Scientist: The target is a PadR family transcriptional regulator from Thermoprotei.

Target sequence: MKGEVKEFRRELLSVAYTLLTLLVIGNYPGPIYGYKIIQLVNSLSDGKIVFKEGTLYPVLKKLSKLKLLDSFWGLAGNGPPRKYYTITELGEKCLEDLLSMWDEMVQTINMVREKLERGEIT

Starting binder: GEEEKLEIKKEVIKILEKYEKIADKLIEMSEIGDPEQPNVIIVDKIAKFMDSLSDKVNEKLNQ

Co-folded model of the target and the binder:
């Protein structure tokens, strides 16, 4: 039972990692790099969701392959040479759709829970 | 000057790209989403090394 609960939690977090990554990149003012995404997810979730770079990296590669993100190497200014990400127009539309789908799924589950609490299983 | 800093950054990026390709291959060889897989742990170490290298180079360039 405990191992099965951990597995379901990991599956939920896997979906949430994609949403949170896209959400942070889409709302950050300007290009952002991986370590900053990790810092922001940690702080914005009050430490409840902590990325590691090995967890984030596959998400960034997937989103880039889907053309939801653009990336480039930072060369200009006094900043370190790092890979920066921006959300594309397709990525913004996808984020909007994914958030709507997420909200609808949560609302549906809550509705079912309410009906069962009222005895509507019979 | 600024031209020399740019050329050094370009050379560092070539090195970072080589490590990125190694990380890409490790991810292709593993199942996505489980942070406890050996290949994912190695990718995490590679990414941290790349960040450290980038920071150290930047420190030197801005002295």
């Amino acid at each position: 039972m405990k191992g099965e609960v951990k597995e379901f939690r990991r599956e939920l977090l896997s979906v949430a990692y994609t949403l949170l990554t896209l959400l942070v990149i889409g709302n950050y003012p300007g290009p952002i790099y991986g370590y900053k995404i990790i810092q922001l997810v940690n702080s914005l979730s009050d430490g409840k969701i902590v990325f590691k770079e090995g967890t984030l990296y596959p998400v960034l590669k997937k989103l880039s392959k889907l053309k939801l993100l653009d990336s480039f190497w930072g060369l200009a200014g006094n900043g370190p040479p790092r890979k920066y990400y921006t959300i594309t127009e397709l990525g913004e539309k996808c984020l909007e759709d994914l958030l709507s789908m997420w909200d609808e799924m949560v609302q549906t589950i809550n509705m079912v829970r309410e009906k069962l609490e009222r005895g509507e299983i019979t | 000057g600024e031209e020399e800093k740019l050329e050094i950054k370009k050379e560092v990026i070539k090195i970072l790209e080589k490590y990125e390709k190694i990380a890409d291959k490790l991810i292709e060889m593993s199942e996505i989403g489980d942070p406890e897989q050996p290949n994912v742990i190695i990718v995490d170490k590679i990414a941290k090394f790349m960040d450290s290298l980038s920071d150290k180079v930047n420190e030197k360039l801005n002295q």

Colleague: All structures and binding changes here are computed predictions, not observations.

Scientist: How do D44Q and S54W, in the binder's second helix, affect the favourability of binding?

Colleague: It is predicted to go down. Asp44 and Ser54 originally hydrogen-bond to the target's backbone, at Glu53 and Gly54 and at Pro81 respectively. Larger side chains may not fit there, but the variant's pose is too uncertain to say.

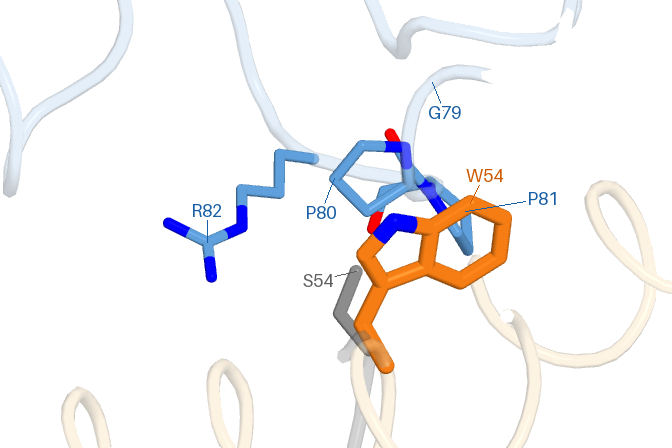
S54W near target Pro81, overlaid on the earlier pose, with the old side chain gray, the new orange and target residues blue. In every panel, a dashed line is a polar contact in that particular model; some don't hold up in repeat predictions, and the text doesn't count them.

Scientist: Are S54A and N58S likely to reinforce the interaction?

Colleague: No, likely left about as is. Ala54 loses the hydrogen bond but still touches target Pro81, while Ser58 keeps the bond to target Asn78's backbone. Small residues seem tolerated along this target loop.

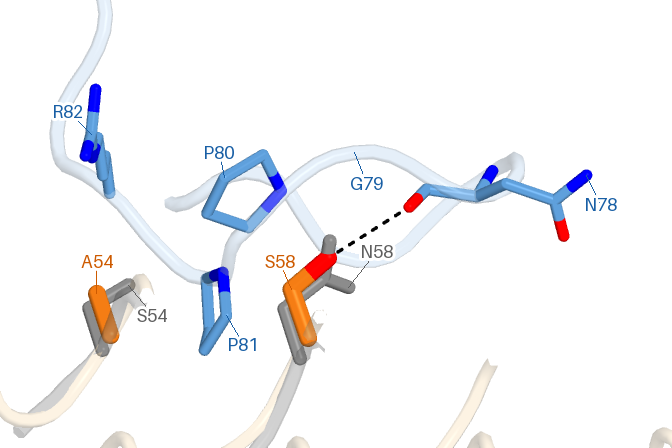
S54A and N58S beside target Asn78, Pro80 and Pro81.

Scientist: Take P35E, in the binder's loop, with A47F in its second helix. Stronger binder, weaker binder or no change?

Colleague: Much stronger, by prediction, so this becomes the working design. Pro35 only grazes target Thr55, whereas Glu35 hydrogen-bonds to target Tyr17. Phe47 keeps alanine's contact with target Glu53 and also reaches Tyr57. Either substitution could contribute.

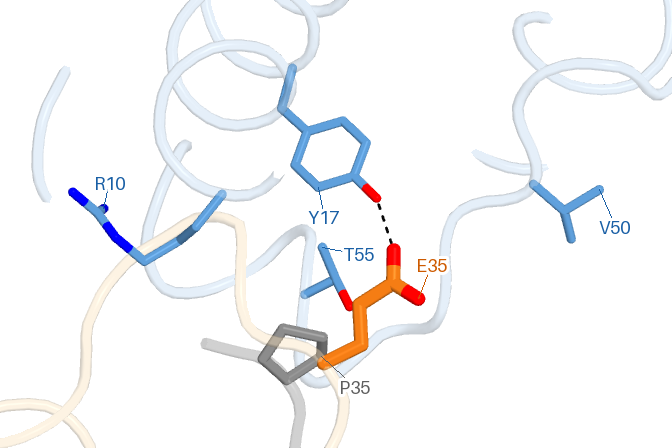
P35E near target Tyr17 and Thr55.

Scientist: Does F47E raise binding?

Colleague: It doesn't; predicted binding falls. Glu47 still touches target Glu53 and Tyr57, but an acid beside another acid probably suits this spot less than an aromatic ring.

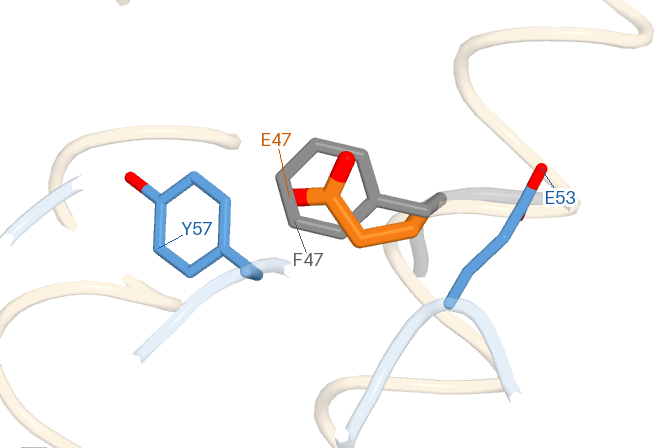
F47E beside target Glu53 and Tyr57.

Scientist: Is E20D in the first helix, with E31N in the loop, an improvement?

Colleague: No, a large predicted step backward. The shorter Asp20 keeps the salt bridge to target Lys83 but trades packing against Tyr57 and Lys83 for Trp73. Neutral Asn31 loses the salt bridge to target Arg10, and the binder's Ile32 loses its backbone bond to that arginine.

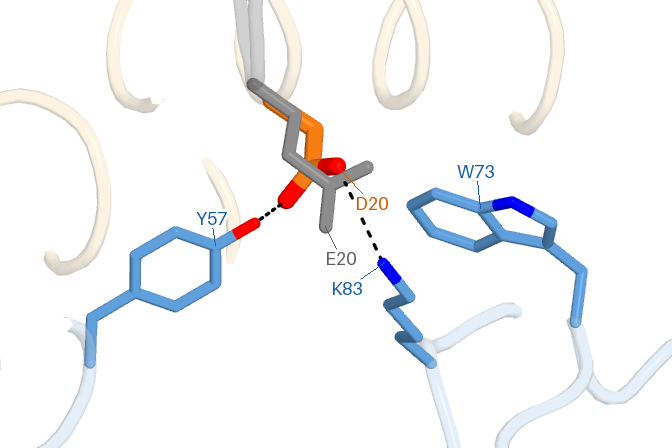
E20D among target Tyr57, Trp73 and Lys83.

Scientist: What do L16Y and V40L, one in each helix, do to the favourability of binding?

Colleague: It goes down in the prediction. Tyr16 touches target Trp73 just as leucine does, while Leu40 only skims target Gly54, where valine packs. The extra bulk may fit poorly at either site.

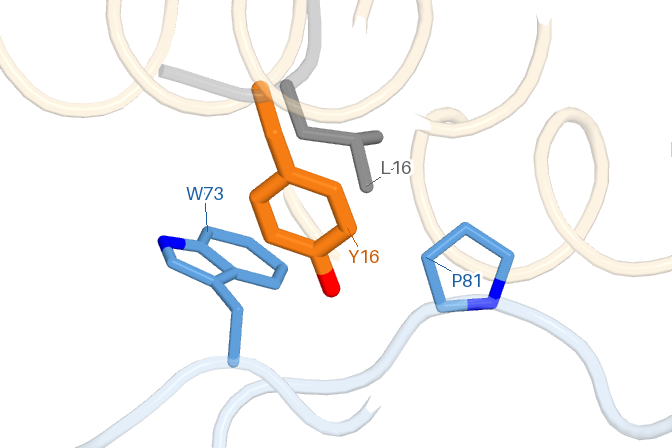
L16Y near target Trp73 and Pro81.

Scientist: Should F47A and N58F reinforce the interaction?

Colleague: No, they likely undermine it. Ala47 no longer reaches target Tyr57. Phe58 lies against target Asn78, Gly79 and Pro80, but its ring cannot replace asparagine's hydrogen bond. The binder's Asn62 also loses its bond to that loop.

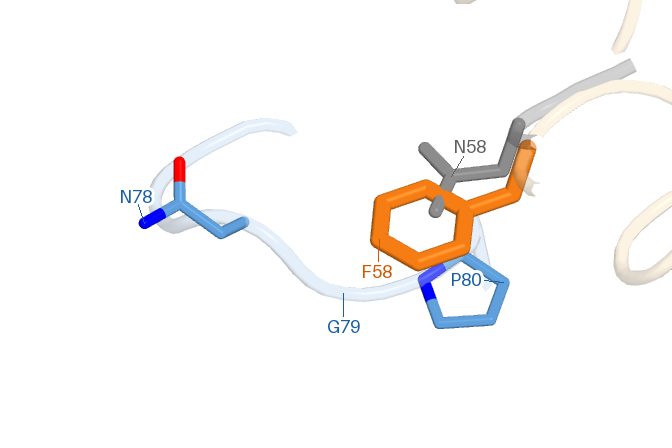
N58F against target Asn78, Gly79 and Pro80.

Scientist: Where do L6M and K9A, early in the first helix, fall: stronger, weaker or unchanged?

Colleague: Weaker, as modelled. Met6 has little of leucine's contact with target Leu75. Ala9 touches Leu75, but gives up lysine's packing against target Pro81 and its bonds to the backbone of Gly77 and Gly79.

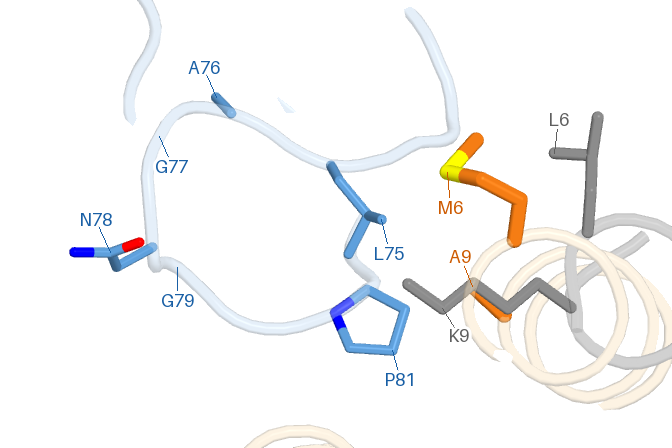
L6M and K9A near target Leu75, Gly77, Gly79 and Pro81.

Scientist: Does I13F, in the same helix, raise binding?

Colleague: No, it lowers predicted binding sharply. Ile13 nestles among target Trp73, Leu75 and Pro81. Phe13 loses Pro81, and the binder's Glu17 loses its hydrogen bond and packing with Trp73. The ring is probably too bulky here.

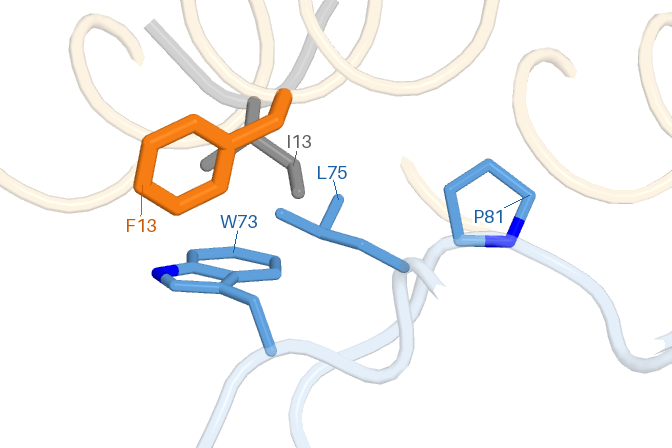
I13F among target Trp73, Leu75 and Pro81.

Scientist: Does the loop substitution S30V improve on the working design?

Colleague: Yes, a predicted improvement, and it carries forward. Ser30 has no lasting contact, whereas Val30 packs against target Pro58. Covering that nonpolar ring plausibly explains the gain.

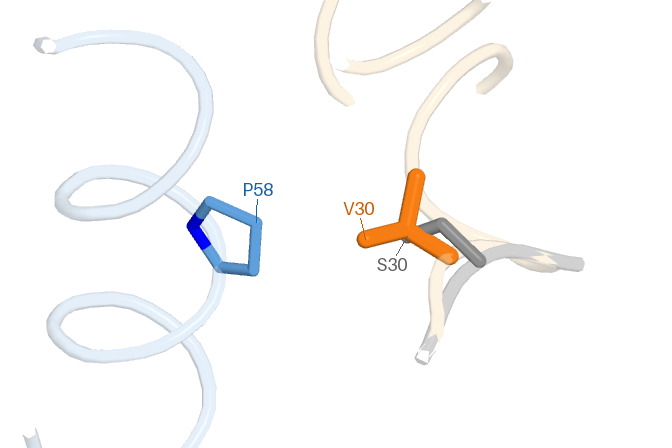
S30V beside target Pro58.

Scientist: How does the favourability of binding respond to F47Y and D51N in the second helix?

Colleague: It is computed to go up, and both join the working design. Tyr47 keeps the packing against target Glu53 and Tyr57. Asp51 forms a salt bridge with target Arg82 but sits near the negative Glu53. Asn51 gives up that bridge and hydrogen-bonds to Glu53 instead. Relieving repulsion may help, though the hydroxyl could matter too.

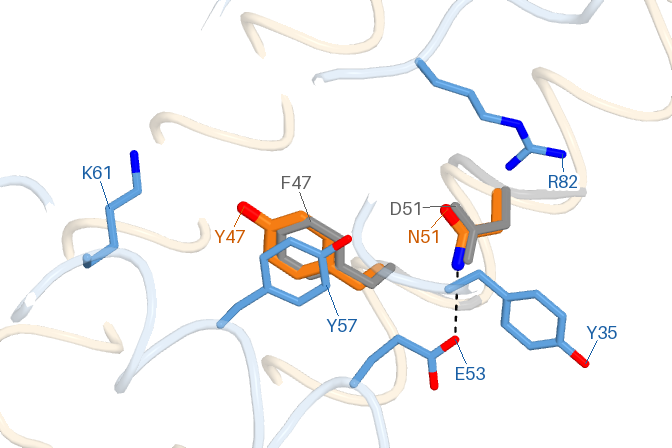
F47Y and D51N near target Glu53, Tyr57 and Arg82.

Scientist: Is the loop substitution I32P, with S54A, likely to reinforce the interaction?

Colleague: No, likely badly undermined. Ile32 packs against target Ser14, Tyr17, Pro58, Val59 and Lys62, and its backbone bonds to Arg10. Pro32 merely brushes Arg10 and Ser14, and the binder's Glu35 shifts from target Thr55 to Tyr17. Ala54 again loses its hydrogen bond, but that was tolerated earlier, making proline the likelier cause.

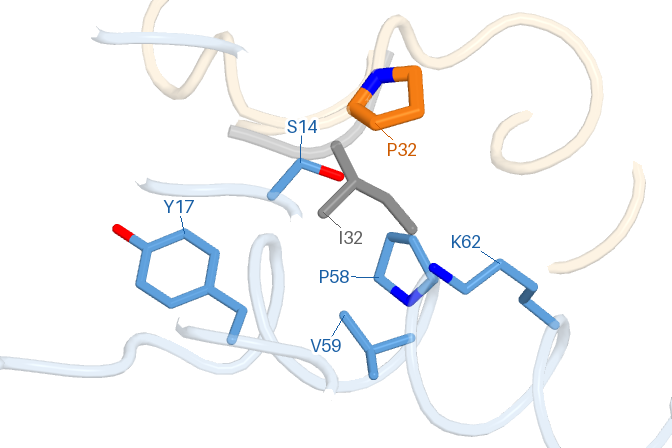
I32P near target Ser14, Tyr17, Pro58, Val59 and Lys62.

Scientist: And I32V with Y47F: stronger, weaker or no change?

Colleague: A weaker binder is predicted. Val32 keeps the backbone bond but falls short of target Pro58 and Lys62, and the binder's Val30 loses Pro58 too. Phe47 touches the same residues as tyrosine. Reduced loop packing may be responsible, but the hydroxyl's role remains unresolved.

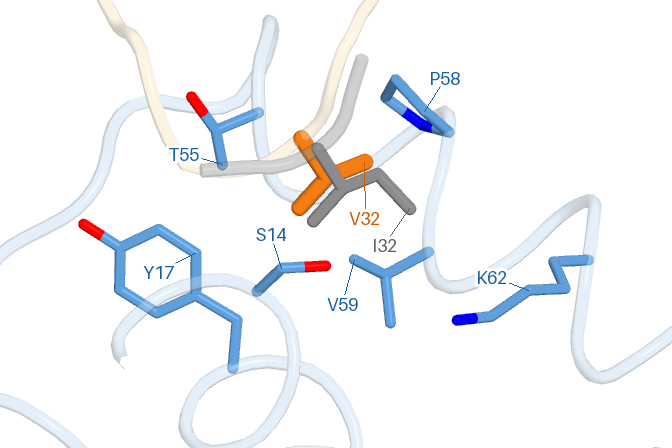
I32V near target Ser14, Tyr17, Pro58, Val59 and Lys62.

Scientist: Do K9N and N62T, near the binder's two ends, raise binding?

Colleague: They don't; predicted binding is roughly flat, so neither is kept. Asn9 still packs against target Leu75 and Pro81, but both substitutions forfeit hydrogen bonds to the backbone of the target's loop. Those bonds seem dispensable, so their loss may not explain the earlier drop with L6M and K9A.

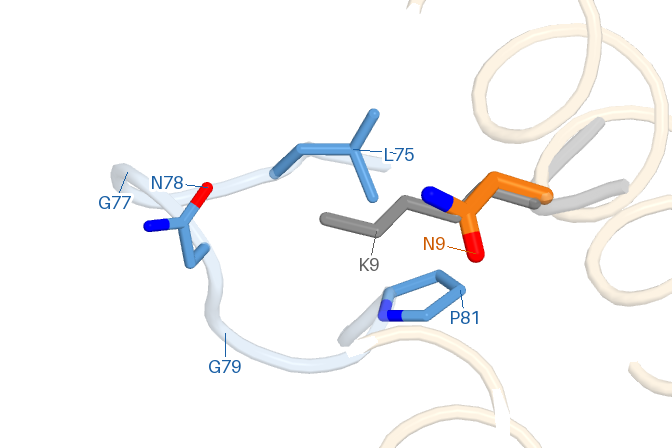
K9N near target Leu75, Gly77, Gly79 and Pro81.

Scientist: Is L16A an improvement?

Colleague: No, a predicted step backward. Ala16 still touches target Trp73, but presumably covers less of it than leucine. Farther away, the binder's Asn51 loses its bond to target Glu53.

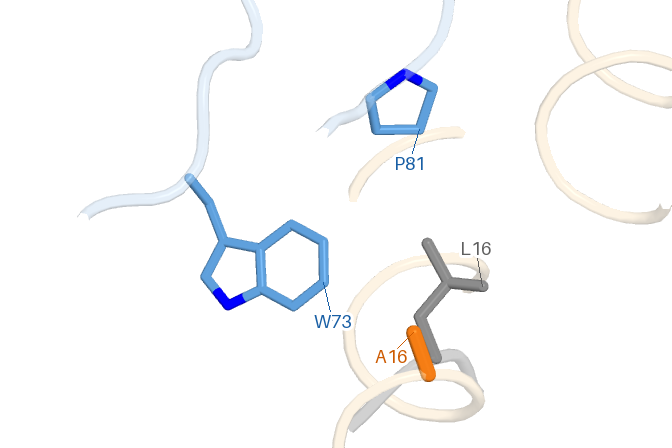
L16A near target Trp73 and Pro81.

Scientist: How do E17L in the first helix and I32M in the loop affect the favourability of binding?

Colleague: It is expected to drop steeply. Leu17 touches target Trp73 but cannot hydrogen-bond to it as glutamate does. Met32 keeps target Pro58, Val59 and Lys62, yet loses Ser14, Tyr17 and the bond to Arg10. Either loss could be costly.

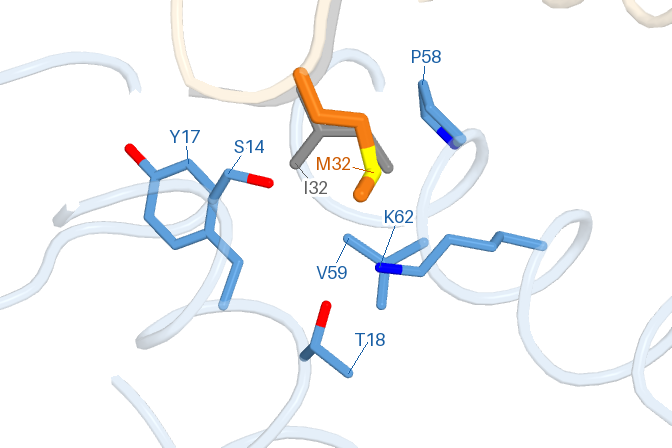
I32M near target Ser14, Tyr17, Pro58, Val59 and Lys62.

Scientist: Which design comes out best overall?

Colleague: The one carrying S30V, P35E, A47Y and D51N. It has a confidently modelled interface and is predicted to bind far better than the starting design.

Final binder: GEEEKLEIKKEVIKILEKYEKIADKLIEMVEIGDEEQPNVIIVDKIYKFMNSLSDKVNEKLNQ

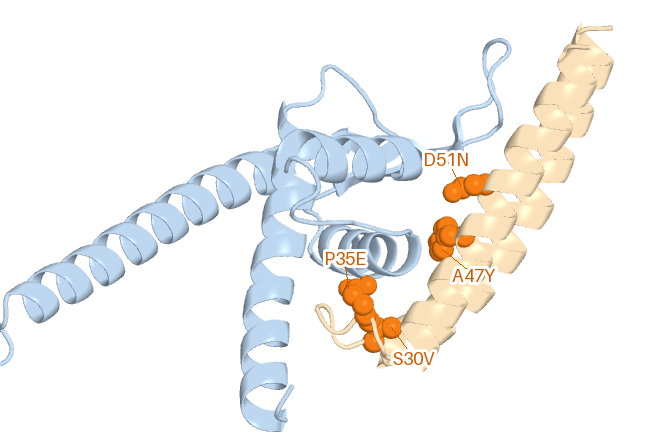
The final complex, with the target pale blue, the binder pale orange and the substituted side chains as orange spheres.

Scientist: So what does this target want from a binder?

Colleague: The predictions favor closely fitted aliphatic side chains: Ile13 and Leu16 against target Trp73, Val30 on target Pro58, and Ile32 reaching from target Ser14 to Lys62. They also favor an aromatic ring at binder position 47, beside target Glu53 and Tyr57.

The polar evidence comes from paired substitutions and is less certain. It supports glutamates at binder positions 17, 20, 31 and 35, facing target Trp73, Lys83, Arg10 and Thr55 or Tyr17 respectively, and a neutral Asn51 beside target Glu53.

On the binder, the predictions argue against an aromatic ring at 13, alanine at 16 and an acid at 47. More tentatively, they argue against replacing Ile32 or adding bulk at 54 and 58, where small residues are tolerated.